The target was the molybdopterin synthase sulfur carrier subunit from Gammaproteobacteria: MIKVLFFGQLKDQVQTGSIEVAQSVEDVANLKKTLVLYHPQWSEYLSADSTLVAVNQTIGNENTLLTDGDEVAFFPPVTGG

The starting binder was this nanobody: EVQLLESGGGEVQPGGSLRLSCAASGFTFSSYVMSWYRQAPGKQREWVSTINQGGNNEYAESVKGRFTISRDNAKNTLYLQMSSLRAEDTAVYYCAKNFPTYSGGKSRILPYWGQGTLVTVKP

A model of the two together, with the target as the first chain:
């Protein structure tokens, strides 16, 4: 079970604060593909340009490996303003 | 009363082809994301392919380019066209209905399994 959290404008865009994924996924990139298959409208919100990721409260990237019980948080990117 | 009945398995030589079918009943088939999984003897069940309600799909790297998932919503049937079969494709293949739920701000995606159909690729 992977617990996924959405923060900032991503929470509003996906219209939920969290989703739990029961199937095993290998890494963050695979998790995003799985989420998009179940919610096709999320593809533009979960692109690499649209998100930062933390796994178990540690900054990660698309290649960060996932195991059962992990918590994955997606954030909007910080803009330099 | 959800039922998923897989068929089309059998023995095939390397390089051969098979088409698996999954007849679905007891739910509104067109409203659900559907998947194929497989389990080889002594191994964990692994994901093969997923197709969403609109026909978008994804494949495990090990089968990409060789397998094609499709669905016929009028017939409540999920398909897996397998080609270029290899010995490592030998497994019981399972049709899966993915059961999304929302409760208390949470969403869950849980597979519901059929009985499976055996595919044997001879060495």
């Amino acid at each position: 079970m992977i617990k996924v959290l959405f923060f900032g404008q991503l929470k509003d865009q996906v219209q939920t604060g969290s989703i739990e994924v029961a199937q095993s996924v290998e890494d963050v990139a695979n998790l995003k593909k799985t989420l998009v298959l179940y919610h096709p409208q999320w593809s533009e919100y979960l692109s690499a340009d649209s998100t930062l990721v933390a796994v178990n409260q540690t900054i990660g990237n698309e290649n960060t490996l996932l195991t059962d019980g992990d918590e994955v948080a997606f954030f909007p990117p910080v803009t330099g303003g | 009363e959800v039922q998923l009945l897989e068929s089309g398995g059998g023995e095939v030589q390397p390089g051969g082809s098979l088409r698996l079918s999954c007849a679905a009943s007891g739910f509104t088939f067109s409203s659900y994301v559907m998947s194929w999984y497989r389990q080889a003897p002594g191994k964990q069940r692994e994901w093969v392919s997923t197709i969403n309600q609109g026909g978008n799909n994804e494949y495990a790297e090990s089968v990409k380019g060789r397998f094609t998932i499709s669905r016929d919503n009028a017939k409540n049937t999920l398909y897996l066209q397998m080609s270029s079969l290899r010995a490592e494709d030998t497994a019981v293949y399972y049709c899966a209905k993915n059961f999304p739920t929302y409760s208390g701000g949470k969403s869950r995606i849980l597979p519901y399994w059929g009985q499976g159909t055996l595919v044997t690729v001879k060495p």

All the structures and binding changes you will meet here were computed from predicted interfaces, and none was measured.

The first step was N56->I, in CDR2, counting residues straight along each chain rather than by an antibody scheme. The starting design, our baseline, could not be placed reliably on the target, so N56 had no known partners. When assessed, the variant was predicted to perform much like the baseline. Its placement was also uncertain, and the mutation was not kept.

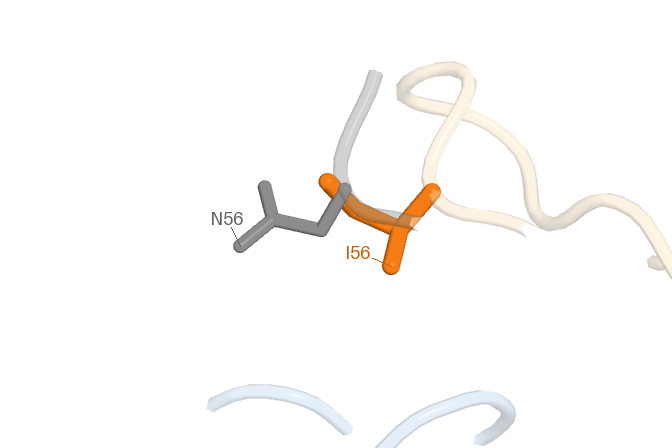
N56->I is shown with the old side chain gray and the new one orange; target residues, blue in these close-ups, are too distant to appear here. These views use one predicted model apiece and draw its polar contacts as dashes; the text counts only contacts that most of the models share.

Next came G105->D, in CDR3, where the glycine's contacts were equally unknown. This variant was expected to bind less strongly, and it was dropped. It had no dependable pose either, so no contact could explain the cost of the added negative charge.

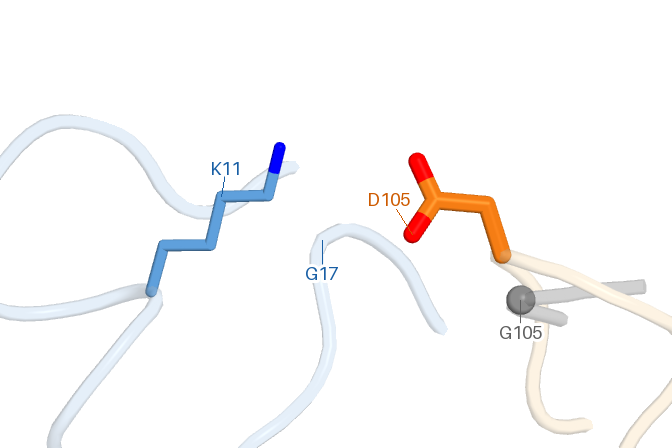
The binder's G105->D is shown with target K11 and G17.

K106->S shortened the neighboring lysine, whose partners were also undefined, and removed its charge. Modeling suggested that the binder lost affinity for the target. The complex remained too uncertain to say why, and the lysine stayed.

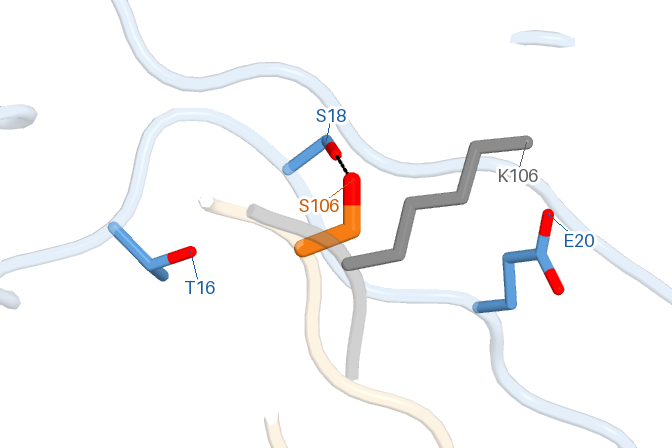
The binder's K106->S is shown with target T16, S18 and E20.

Back in CDR2, E58->I exchanged a glutamate with no assignable contacts for a branched hydrophobic residue. The variant's predicted binding surpassed the baseline's, and the mutation was carried forward. Now there was a credible pose, with I58 resting against K33 and L37 on a target helix. A leucine and the hydrocarbon stem of a lysine offer a greasy surface, which probably suited isoleucine better than a carboxylate that prefers water.

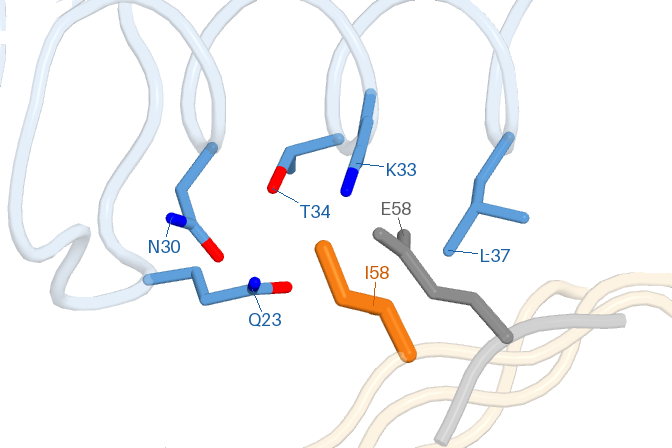
The binder's E58->I is shown with target Q23, N30, K33, T34 and L37.

In that new baseline, V33 of CDR1 lay against target Y38, and V33->I lengthened it by one carbon. On assessment, the modeled binder fell far below the baseline. It no longer had a reliable pose, which suggested that there was little spare room beside the tyrosine ring.

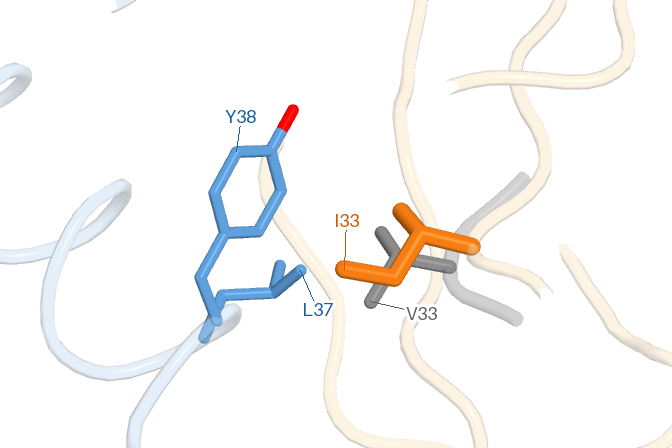
The binder's V33->I is shown with target L37 and Y38.

P111->M replaced a CDR3 proline that leaned on target A22. The variant was predicted to bind far less strongly. Its contacts could not be established, but proline restricts the backbone, and a long, flexible methionine may have sacrificed both the loop's shape and a compact fit against the alanine.

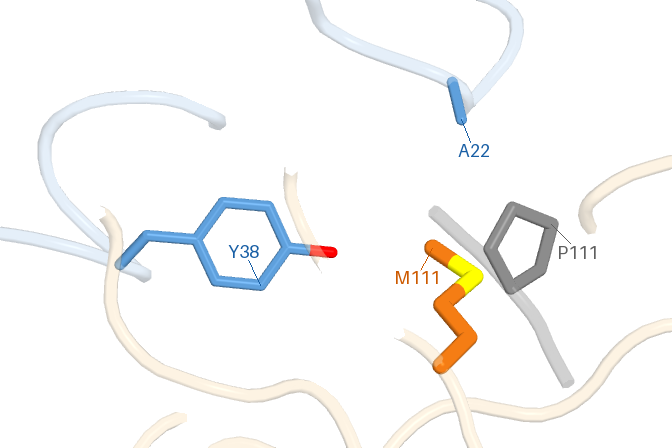
The binder's P111->M is shown with target A22 and Y38.

S35->H put a ring on a CDR1 position where serine only grazed target Q23 and Y38. The calculations suggested a large loss of affinity. The binder's placement became doubtful, perhaps because histidine needed more space than the serine occupied. A light contact need not mean an empty pocket.

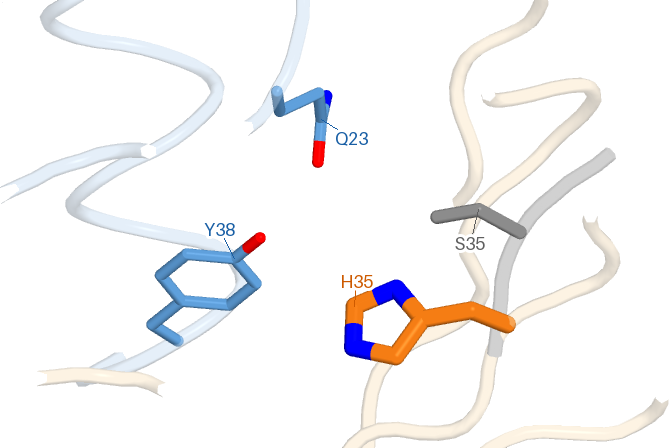
The binder's S35->H is shown with target Q23 and Y38.

Then came N98->D, in CDR3, where the asparagine both lay against target Y38 and hydrogen-bonded to it. Computed binding fell well short of the baseline's, a large loss, and no trustworthy pose remained. Aspartate has nearly the same shape, so the likely problem was chemical: it lacks the amide's hydrogen-bond donor and brings a charge that is costly to bury.

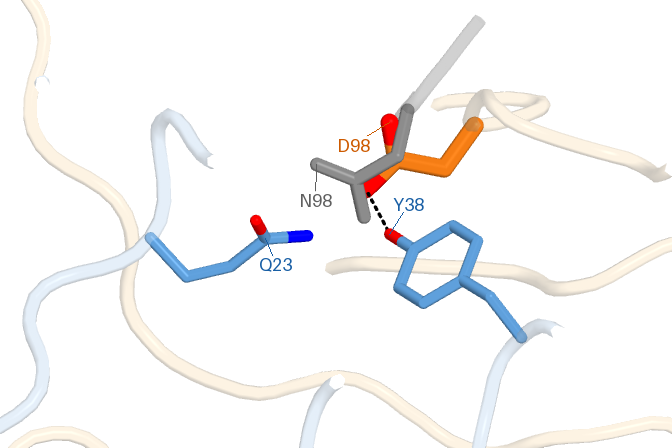
The binder's N98->D is shown with target Q23 and Y38.

S35->R returned to the serine at the edge of target Q23 and Y38, this time with a long, positive side chain. The binder was predicted to perform far worse than the baseline. It could not be positioned with confidence, and, as with histidine, crowding was a plausible cause.

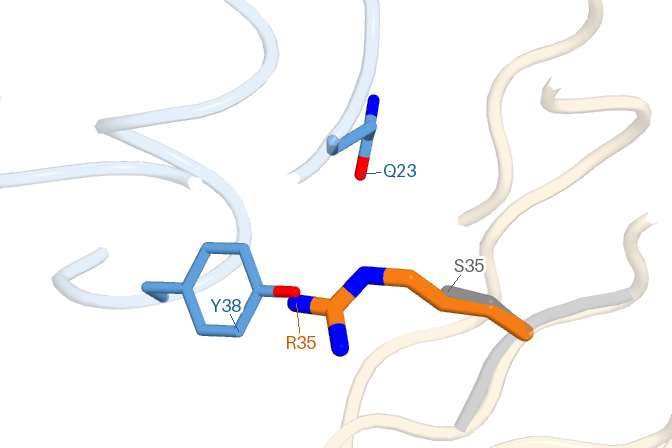
The binder's S35->R, laid onto the earlier design's pose, is shown with target Q23 and Y38.

I109->M changed a CDR3 residue whose side chain met target I19 and Y38, and whose backbone hydrogen-bonded to that of target E20. This variant was expected to bind more weakly. Its pose was uncertain. Methionine is hydrophobic too, so isoleucine's branched shape, which favors an extended backbone, may have been what mattered alongside the target's strand.

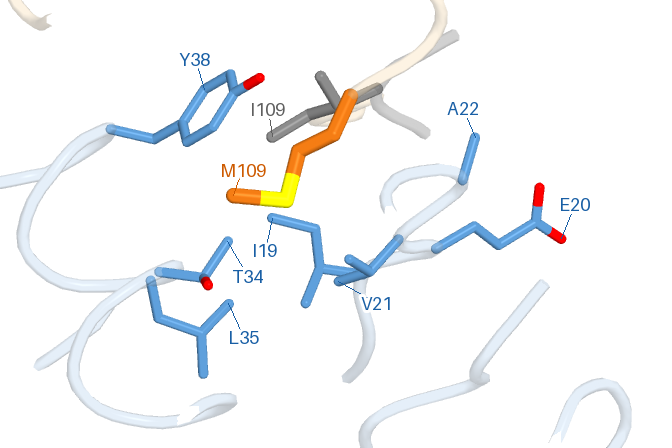
The binder's I109->M is shown with target residues including I19, E20, V21 and Y38.

V33->L offered another hydrophobic shape in place of the valine touching target Y38. In the model, the binder lost a great deal of affinity. Again no dependable arrangement emerged. Leucine and isoleucine branch differently but are both larger than valine, pointing to size as the likely limit.

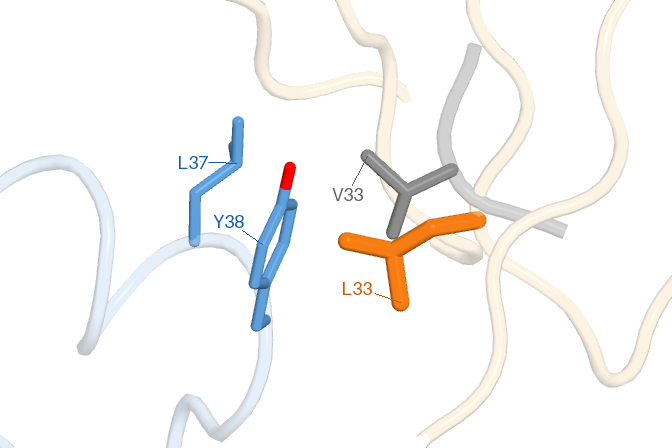
The binder's V33->L is shown with target L37 and Y38.

N98->V put a nonpolar side chain where asparagine had touched and hydrogen-bonded to target Y38. The variant's predicted binding trailed the baseline's by a wide margin, and its pose was unresolved. Neither valine nor aspartate could stand in, so this site probably needed the neutral, polar amide.

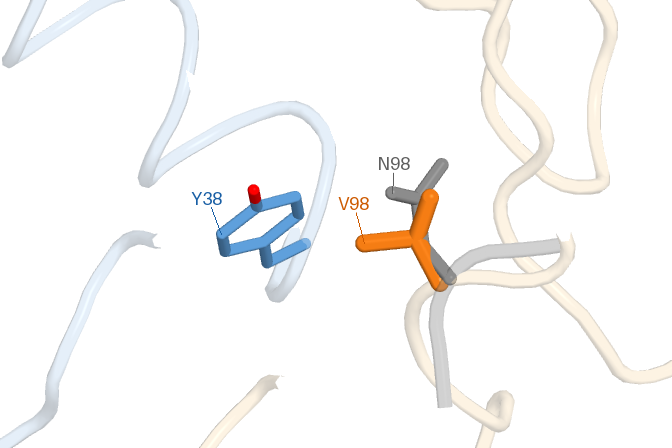
The binder's N98->V is shown with target Y38.

G105->D then came up again, on a baseline whose only mutation was E58->I and in which the glycine just brushed target S18. This time the binder was predicted to outperform the baseline, and it took its place. D105 formed a salt bridge with target K11, while its backbone hydrogen-bonded to target T16 and to the backbone of G17. Binder S107 gained a hydrogen bond to the backbone of target S18 but lost touch with target I19, and binder W47 left target S24.

Remember that the same mutation had been unfavorable in the starting design. One reading is that the charge paid off only once I58 had helped settle the binder within reach of the target's lysine.

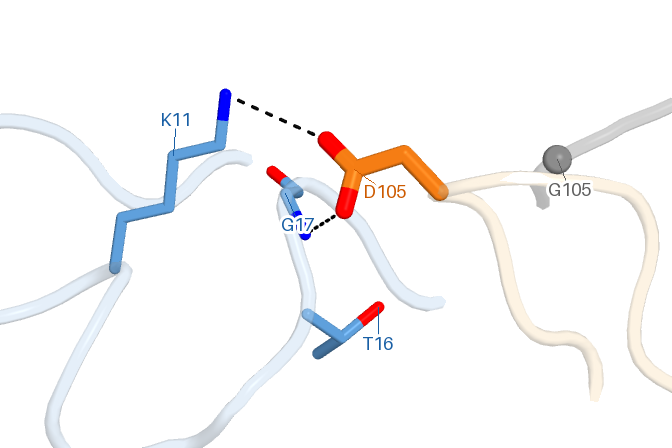
The binder's G105->D is shown with target K11, T16 and G17.

S107->I removed the hydroxyl bonded to the backbone of target S18, at a CDR3 position whose own backbone paired with target S18 and E20. The variant was expected to bind more strongly, and it became the baseline. I107 preserved the backbone pairing and nestled against target T16 and I19. Binder D105 settled against target G17 while losing its bond to T16, and binder K106 no longer sat near the like charge of target K3. Added hydrophobic contact from a strand-favoring residue, perhaps helped by less repulsion, apparently outweighed the lost hydrogen bonds.

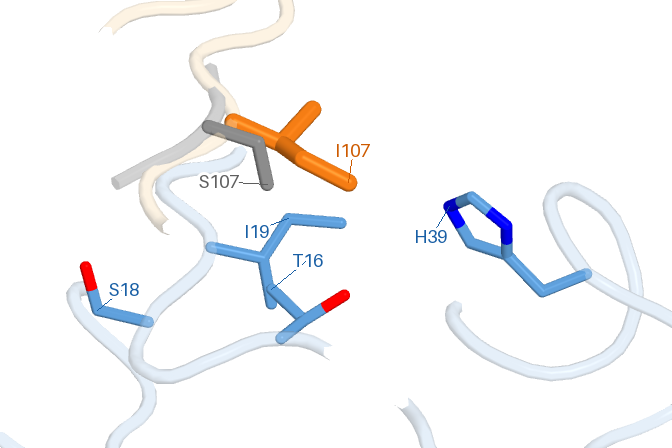
The binder's S107->I is shown with target T16, S18, I19 and H39.

F99->I replaced a CDR3 phenylalanine that had no consistent contact with the target. Modeling indicated a gain in affinity, and this mutation was kept too. I99 made no lasting contact either, but binder I109 now reached target V21. The effect may have been indirect, through the way the loop sat, though the contacts did not establish that.

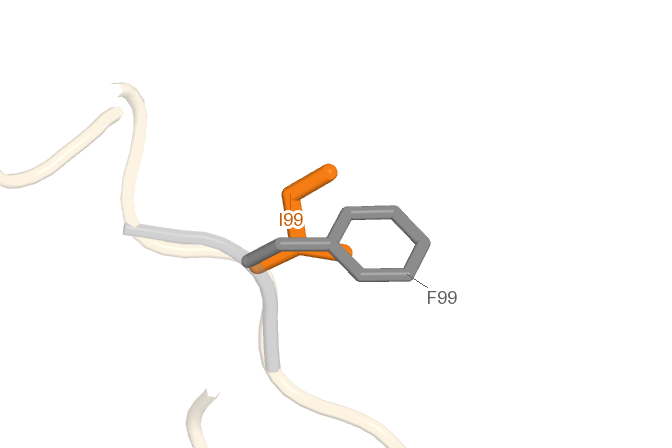
The binder's F99->I is shown with no target residue near enough to draw.

N56->R placed a long, charged side chain where the CDR2 asparagine now skimmed target L37. The variant's computed binding paralleled the baseline's, so the baseline stood. Arginine also only skimmed the leucine. Together with the earlier isoleucine result, that suggested a peripheral position contributing little.

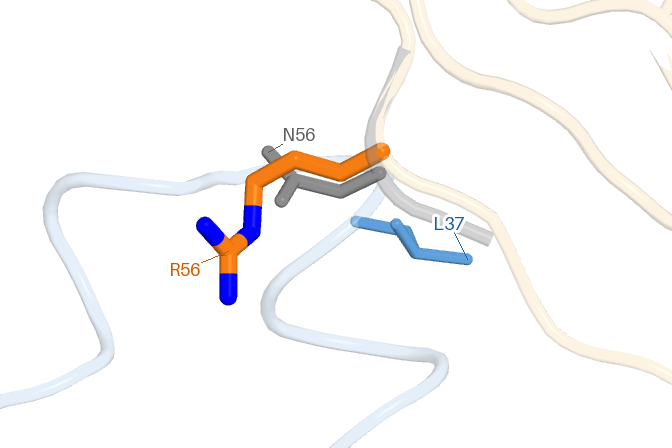
The binder's N56->R is shown with target L37.

The best design of the series therefore carried E58->I/F99->I/G105->D/S107->I. It had a confidently modeled interface and was predicted to bind far better than the start. Here is its sequence: EVQLLESGGGEVQPGGSLRLSCAASGFTFSSYVMSWYRQAPGKQREWVSTINQGGNNIYAESVKGRFTISRDNAKNTLYLQMSSLRAEDTAVYYCAKNIPTYSGDKIRILPYWGQGTLVTVKP

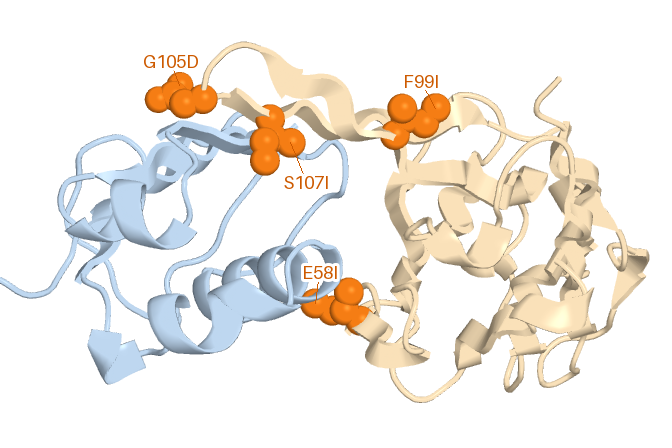
The whole final complex is shown with the target pale blue, the binder pale orange and the side chains that differ from the start as orange spheres.

So what did this target want from a binder? Along its strand from G17 to V21, the predictions favored a CDR3 paired backbone to backbone, with branched hydrophobic residues at binder positions 107 and 109 covering target I19 and its neighbors. Complementary charges accompanied that pairing, binder D105 with target K11 and binder R108 with target E20, although the aspartate helped only with I58 present. They also favored proline at binder position 111, against target A22, and isoleucine over phenylalanine at 99, away from direct contact.

On the target's helix, the predictions favored a hydrophobic residue at binder position 58, against K33 and L37, and a close fit around Y38, supplied by the binder's small V33 and S35 and the amide of N98. The changes they argued against most strongly were extra bulk at 33 or 35, an acidic or nonpolar replacement at 98, and methionine in place of the proline at 111.